# Substitutions in a minibinder against an SMI1/KNR4 family protein

The residue I noticed first on this target, an SMI1/KNR4 family protein, was a loop glutamate within a strongly acidic stretch. In the starting model, the 65-residue minibinder met its side chain with salt bridges and its backbone with a hydrogen bond.

Target sequence: MLLTPEVLTANSEVVAWLGSLDVSFTPDEEPWFTIDGVENPRQIGNDGCGGAFVLLPSQHVLYVSSEERAGIIAESFEALVQLVVARPYWLDILKFSAGGDLQEMRRAADGLEATREDEDEINEAREEIRSALGLSEPNDPVGALYEAVAGSGAIVRATDGCPFTTLFNRFSIDRKPMLRSAAA

Starting binder: MKLLRSFLRFIYMLFPGATADELYEYLLEHKPSLRNASPEKRAELRALAEEAAEKFEAEREAAER

A model of the two together, with the target as the first chain:
Amino acid sequence: MLLTPEVLTANSEVVAWLGSLDVSFTPDEEPWFTIDGVENPRQIGNDGCGGAFVLLPSQHVLYVSSEERAGIIAESFEALVQLVVARPYWLDILKFSAGGDLQEMRRAADGLEATREDEDEINEAREEIRSALGLSEPNDPVGALYEAVAGSGAIVRATDGCPFTTLFNRFSIDRKPMLRSAAA
Amino acid sequence: MKLLRSFLRFIYMLFPGATADELYEYLLEHKPSLRNASPEKRAELRALAEEAAEKFEAEREAAER
Repeated sequence: MLLTPEVLTANSEVVAWLGSLDVSFTPDEEPWFTIDGVENPRQIGNDGCGGAFVLLPSQHVLYVSSEERAGIIAESFEALVQLVVARPYWLDILKFSAGGDLQEMRRAADGLEATREDEDEINEAREEIRSALGLSEPNDPVGALYEAVAGSGAIVRATDGCPFTTLFNRFSIDRKPMLRSAAA
Repeated sequence: MKLLRSFLRFIYMLFPGATADELYEYLLEHKPSLRNASPEKRAELRALAEEAAEKFEAEREAAER
């Protein structure tokens, strides 16, 4: 069966379990951004961090963050769901990428998997969604995420025309948090 | 909220013994827009950091017995 947002949202149990993974797939809404070459972006959902999931005409899934970062994160809607189930903290993996280092992303993914808070509920949600949808385990979800973001050609702009930057963020697991960052 | 608690545990493992103040500051580093959040939201995030610091310290002490 081809997994689409319409097929997924018809399954109320899966919708509830995705909520436990901080993801909601809702009807399209007016975006706060534009995408070069895409006239009416199909926003298909959001997460609890204020980001938007957009299904592009190419069928790739673009994520537009609330922090003016954007990039393609999956080759299809089904691949997006596989990613979320396999690594619910995929956004944190991108944050701890040290500017786009796959080795850093793999270390962050291992650390996040090892130290999950509320792991019984999160594991149950992952297992229930996987079973209900018949999802296979992706071979290398972190590598696939890296490649999608690194190869993203989508140009996303704020309403003033300023382009968003990459989803690869500056944090590193080898460095203590920067308290009172440059914002002070 | 559940993923934010997991994130704070991840941070505590990187920075063992982190105080509630330190966890709160790192949460704001994770979500910079929250520095301008409403007083109610910031209080909620502060409470989350305090709960996490207390819980993680108690777990750490139990493990060292």

That glutamate was target E117. All structures and all shifts in binding described here were computed, and none was checked by experiment. Each variant was made from and compared with the template, meaning the best design up to that point.

## 1. S6E

Once S6E was made, the predicted interaction with the target was undermined. Binder S6, in helix 1, had hydrogen-bonded to the backbone of target E117, whereas the glutamate variant could not be placed reliably. A negative charge beside the acidic loop was probably repelled. The starting design remained the template.

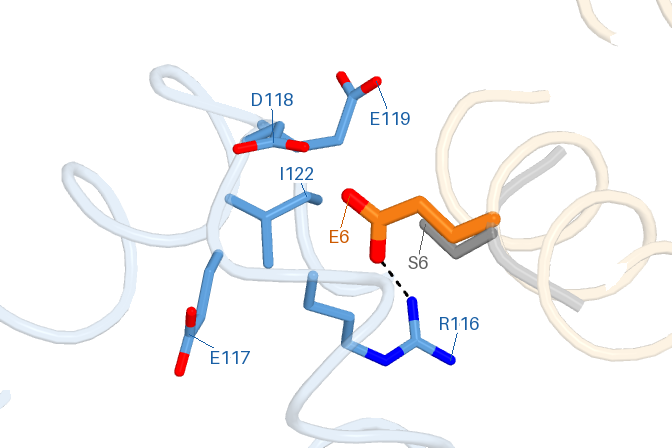
S6E beside target R116, E117, D118, E119 and I122, with the old side chain gray, the new one orange and target residues blue. Each close-up shows one of several predicted models, with close polar atoms joined by dashes; a bond that most other predictions lack is treated as absent in the text.

## 2. E22L

Predicted affinity for E22L was compromised. Binder E22, in helix 2, had only grazed target L179, so leucine looked like a reasonable hydrophobic match, yet no dependable complex emerged. That faint contact did not explain the loss, and E22 stayed.

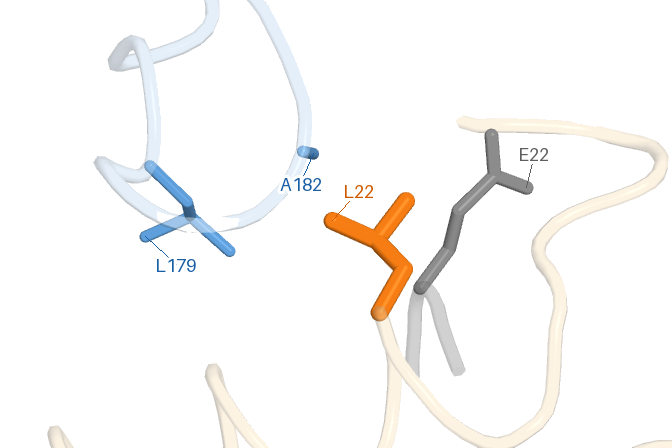
E22L with target L179 and A182.

## 3. M13Q

The way I saw it, M13Q was a non-event for predicted binding. Methionine and glutamine both just brushed target T115 from helix 1, so there was apparently little to gain or lose by making the side chain more polar. The template was unchanged.

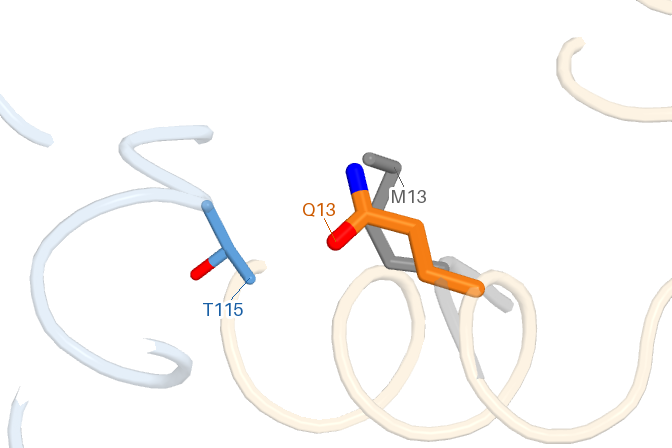
M13Q with target T115.

## 4. K2R+E29K

The K2R+E29K variant was predicted to bind the target about equally well. In helix 1, arginine preserved the packing and salt bridge that binder K2 had made with target E121. In helix 2, binder K29 gave up the salt bridge to target R170 but still lay against target F171.

Elsewhere, the backbone of binder L14 gained a hydrogen bond to target K176, and binder K55 paired with target D118. These may have offset the lost bridge. Neither substitution was kept.

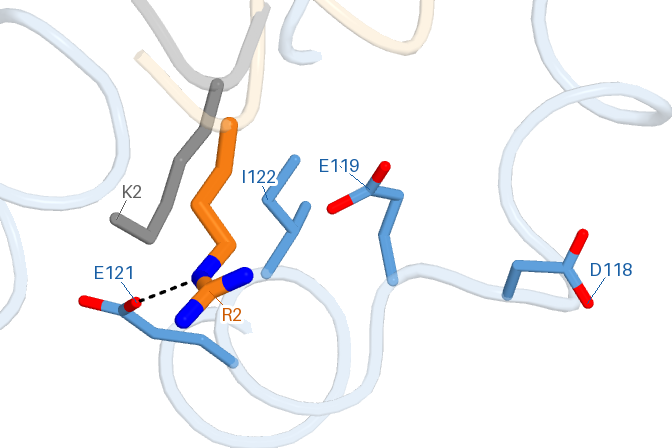
K2R with target D118, E119, E121 and I122.

## 5. L3F+S6R

Modelled binding with L3F+S6R improved. Binder L3 had touched target I122, and the larger phenylalanine reached target L21 and P88 as well. A turn along helix 1, binder R6 kept serine's hydrogen bond to the target E117 backbone, added bonds to the backbone of target L112 and T115, and rested against target T115, E117 and I122. Binder K2 left target E121 for D22.

The ring plausibly filled a hydrophobic patch better, while arginine offered the loop's carbonyls long-reaching hydrogen-bond donors, which glutamate had lacked. Neither substitution was tested alone, so the credit could not be divided. Both entered the template.

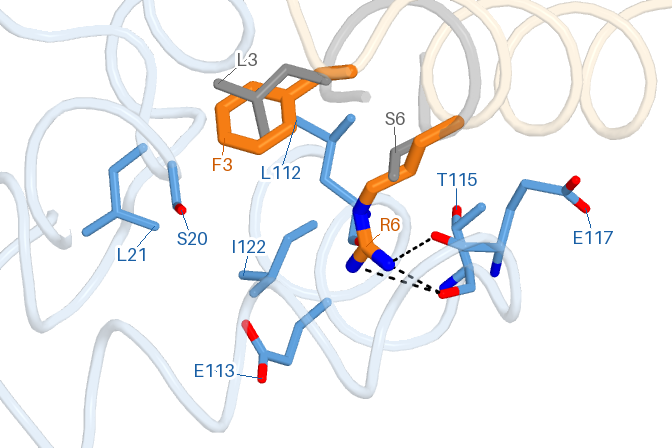
L3F+S6R with target S20, L21, L112, T115, E117 and I122.

## 6. R9N+L14Y

With R9N+L14Y in place, the computed interaction was weakened. In helix 1, binder R9 had lain along target T115 and E117, hydrogen-bonded to the target R116 backbone and formed a salt bridge with E117. Binder L14 had touched target I173.

The variant had no trustworthy bound structure. Short, neutral asparagine probably could not do arginine's job, and tyrosine may have been too bulky at position 14. Either could have been responsible, and both were dropped.

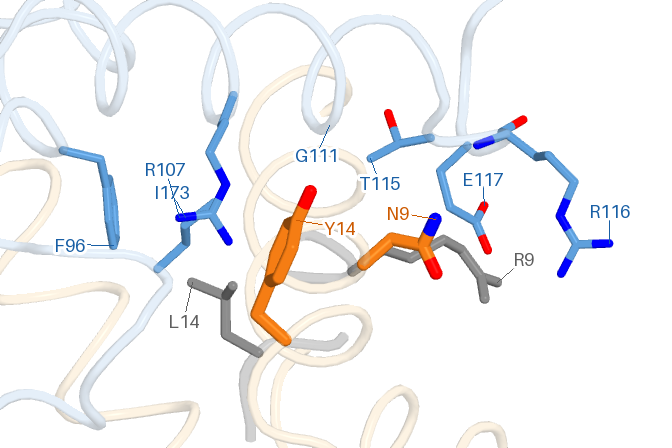
R9N+L14Y with target F96, T115, R116, E117 and I173.

## 7. F10Y

Expected affinity for F10Y was severely compromised. Binder F10, in helix 1, had nestled against target F96, G111 and L112, and adding a hydroxyl left no convincing binding mode. My inference was a snug, nonpolar pocket: a glycine lets a ring come close to the target backbone, leaving little room for an oxygen that also needs a hydrogen-bond partner. The template kept F10.

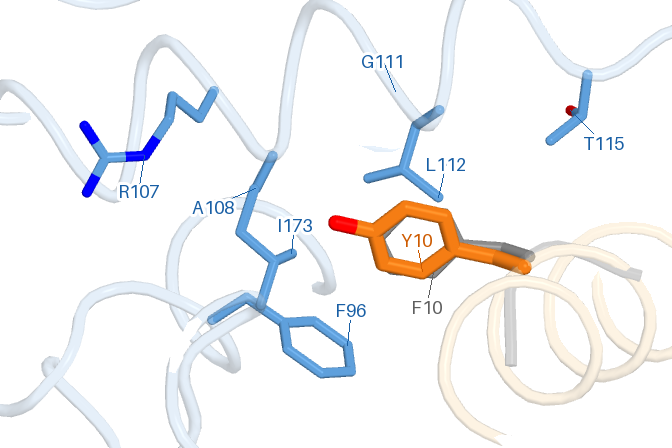
F10Y with target F96, A108, G111, L112 and I173.

## 8. E29I

As I read the prediction, E29I was a gain for binding. Binder E29 had formed a salt bridge with target R170 and touched target F171. Isoleucine lost the bridge but contacted target F171, P177 and L179. Binder F15 and Y26 also picked up target P177 and K176, respectively, binder K2 regained its bridge to target E121, and binder K31 no longer sat near the like-charged target K95.

Exposed salt bridges are often worth little, because water solvates both charges well. Covering this nonpolar surface was probably worth more. E29I joined the template.

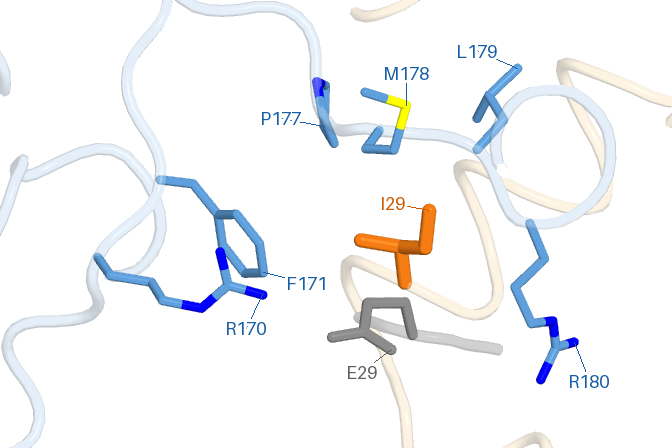
E29I with target R170, F171, P177 and L179.

## 9. M1A+F15T

The M1A+F15T variant bound far worse in the prediction. At the binder's N terminus, M1 had touched target C49, while alanine made no lasting contact. Binder F15, in the loop after helix 1, had spanned target R175, K176 and P177, of which threonine reached only P177.

Binder Y26, I29 and S33 also lost contact with target K176, P177 and E67, respectively, although binder F10 gained target I173. Both substitutions removed hydrophobic surface, a likely cause that could not be pinned on either one. Neither was retained.

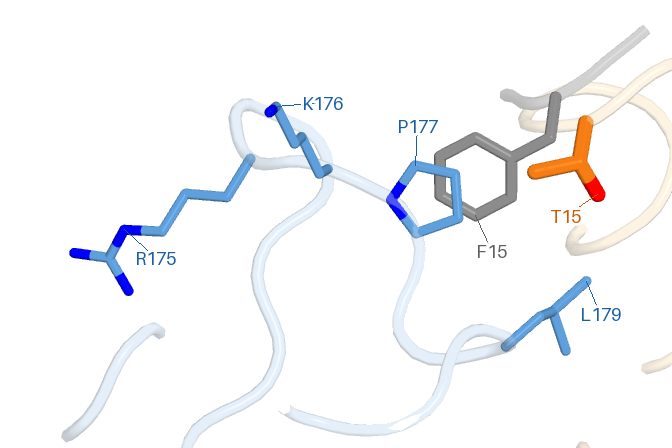
F15T with target R175, K176, P177 and L179.

## 10. F10H+F56Y

Predicted binding with F10H+F56Y worsened sharply, and the binder found no reliable position. Binder F10 had sat among target F96, A108, G111 and L112, whereas binder F56, in helix 4, had only skimmed target E117. I suspected the smaller, more polar histidine, given the F10Y result, but F56Y could not be cleared. The template stood.

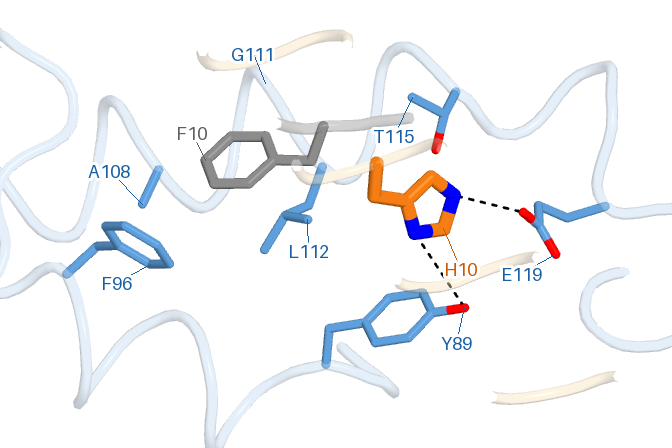
F10H with target Y89, F96, A108, G111 and L112.

## 11. R5F+Y26I

Once R5F+Y26I was introduced, the modelled interaction was strengthened. In helix 1, binder F5 still leaned on target E117 but lacked arginine's salt bridges to target E117 and D118. In helix 2, binder Y26 had touched target K176, P177 and L179, and isoleucine kept only L179.

Those local losses did not explain the gain, so the interface may have settled differently. The backbone of binder F3 gained a hydrogen bond to target Y89. Binder R6 traded its bond to the target L112 backbone for one to target N123, though it also neared the positive target R126. Binder F7 and I29 lost target F96 and P177, respectively. Both substitutions were carried forward, their separate effects unknown.

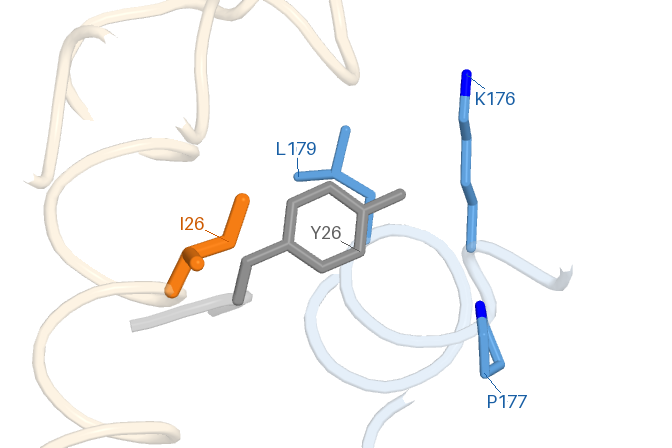
Y26I with target K176, P177 and L179.

## 12. L34P

Computed affinity for L34P was essentially unaltered. Binder L34, in helix 3, had no persistent target contact, while proline touched target S66. Binder I11 gained target M178, and binder S33 swapped its hydrogen bond to the target C49 backbone for simple packing. Proline is often tolerated in the first turn of a helix, which may have applied here. It was not adopted.

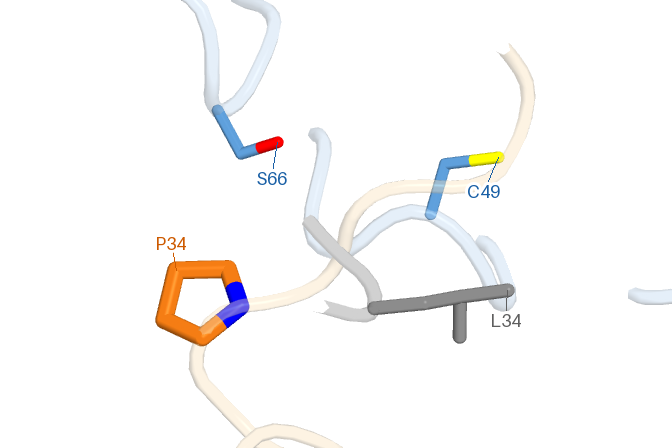
L34P with target C49 and S66, the old binder superimposed on the new pose.

## 13. E25N+P32E

To my eye, E25N+P32E was a large loss for predicted binding. In helix 2, binder E25 had made no stable contact, and asparagine reached target A182. In helix 3, binder P32 had rested on target E67, and glutamate kept that contact while putting negative charges side by side.

Binder R6 also exchanged a hydrogen bond to target T115 for one to the target L112 backbone, and binder H30 gained one to target D92. Repulsion at target E67 seemed the likeliest cause, though P32E was not isolated. Both substitutions were discarded.

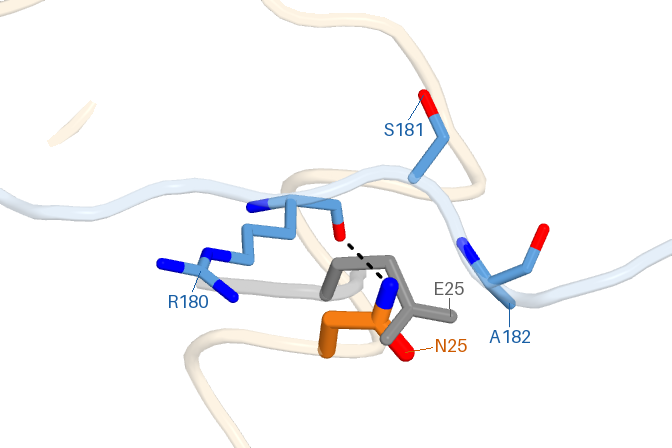
E25N with target R180, S181 and A182.

## 14. M13R+I29E

The M13R+I29E variant was expected to bind the target far worse. In the template, binder M13 lay against target T115, and binder I29 against target F171 and A182. The variant gave no credible complex. Putting a charge back on that nonpolar surface was the obvious suspect, but this pair alone could not settle it. The template did not change.

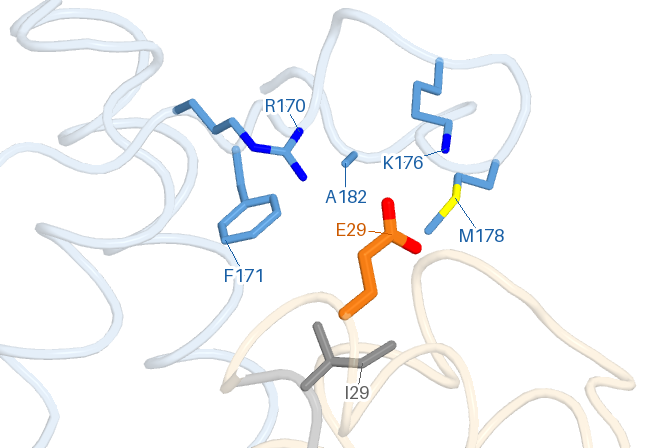
I29E with target R170, F171, K176, M178 and A182.

## 15. F7I+F10Y

Computed binding with F7I+F10Y worsened greatly. In helix 1, binder F7 had contacted target D92, and binder F10 had fitted among target F96, G111, L112 and I173. No dependable pose remained. F10Y alone had been enough for a large loss in an earlier template, so this said little about F7I except that it offered no rescue. Both phenylalanines stayed.

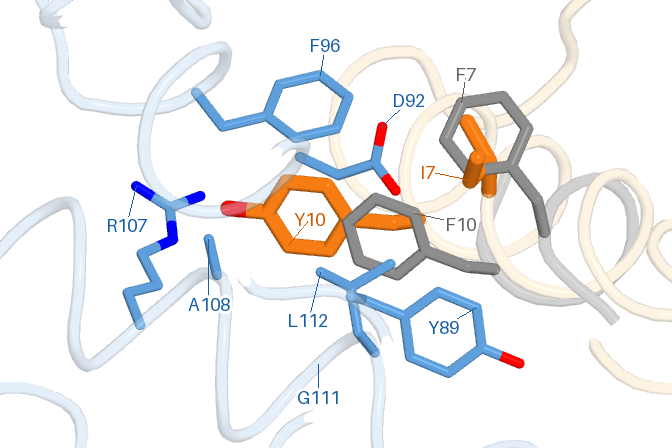
F7I+F10Y with target Y89, D92, F96, G111 and L112.

## 16. I29E

Once I29E was made on its own, the predicted interaction was badly undermined. Glutamate lost isoleucine's packing against target F171 and A182 and found no steady partner, not even target R170, which it had bridged in the starting design. This substitution was therefore sufficient for a loss like that in variant 14, supporting a hydrophobic preference at binder position 29. I29 stayed in the template.

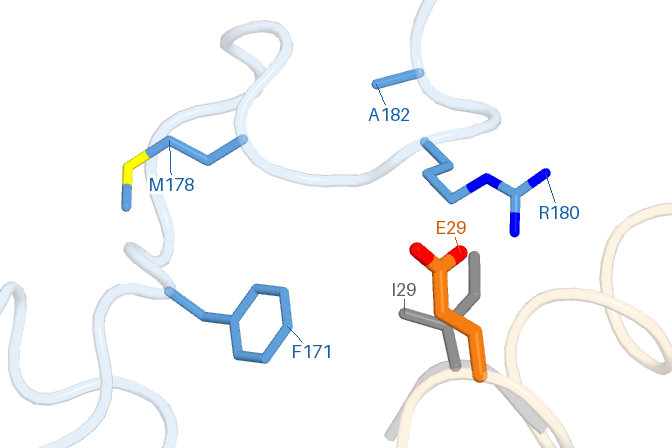
I29E with target F171, M178, R180 and A182.

## 17. M13R+L34P

Predicted binding with M13R+L34P held. Where binder M13 had touched target T115, arginine lay against target A114 and hydrogen-bonded to its backbone. Binder position 34 went from no steady contact to a glancing one with target G50.

Binder I11 and H30 gained contacts with target P177, and binder E22 with target M178, while binder I26 lost target L179 and binder S33 lost its bond to target C49. These shifts apparently balanced out, which again pointed to I29E as the problem in variant 14. Neither substitution was taken up.

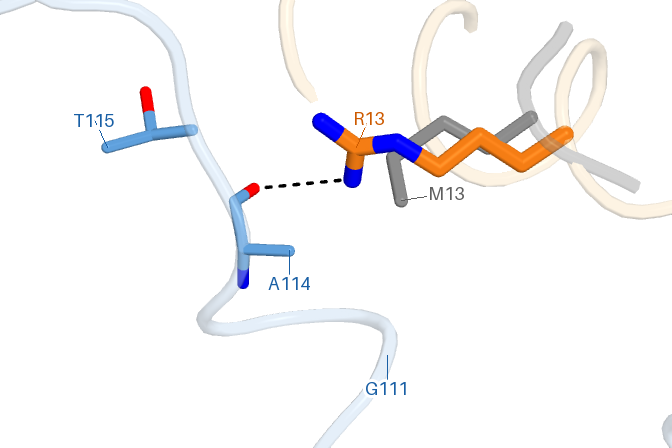
M13R with target G111, A114 and T115.

## What this target wants from a binder

The best design was variant 11, carrying L3F+R5F+S6R+Y26I+E29I. It was predicted to bind far better than the start, and its interface was modelled with confidence.

Final binder: MKFLFRFLRFIYMLFPGATADELYEILLIHKPSLRNASPEKRAELRALAEEAAEKFEAEREAAER

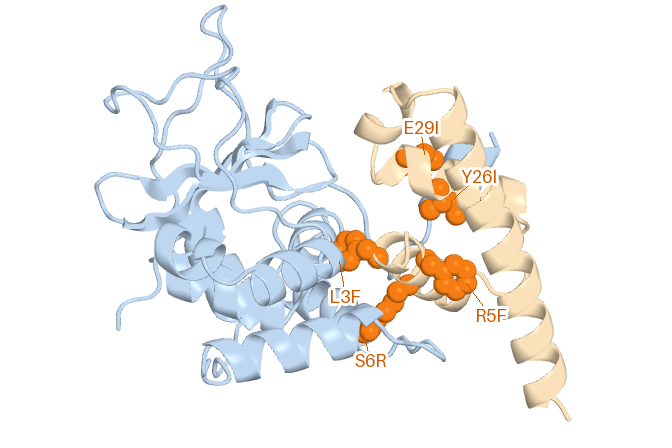
The final complex, with the target pale blue, the binder pale orange and side chains that differ from the start as orange spheres.

In helix 1, the predictions favored phenylalanine at binder position 10, against target F96, G111, L112 and I173. Every variant with a more polar ring there fared far worse. They also favored the pairing of binder F3, on the patch around target L21, P88, Y89 and I122, with binder R6, which finally bonded to target T115 and N123 and bridged to target D120. Binder R9, facing target E117, looked worth keeping, as did the hydrophobic binder L14 and F15, though each was changed only as part of a pair.

In helix 2, the predictions favored a nonpolar side chain, isoleucine, at binder position 29 against target F171. Binder I26 and F5 were favored together, while binder positions 13 and 34 tolerated the substitutions tried.

The predictions argued against glutamate at binder positions 6 and 29, and probably at 32, opposite target E67. They also disfavored leucine at binder position 22, so extra hydrophobicity did not help everywhere. Overall, they preferred well-fitted nonpolar side chains on the target's hydrophobic patches, with arginines placed to reach both the backbone and the carboxylates of its acidic loop.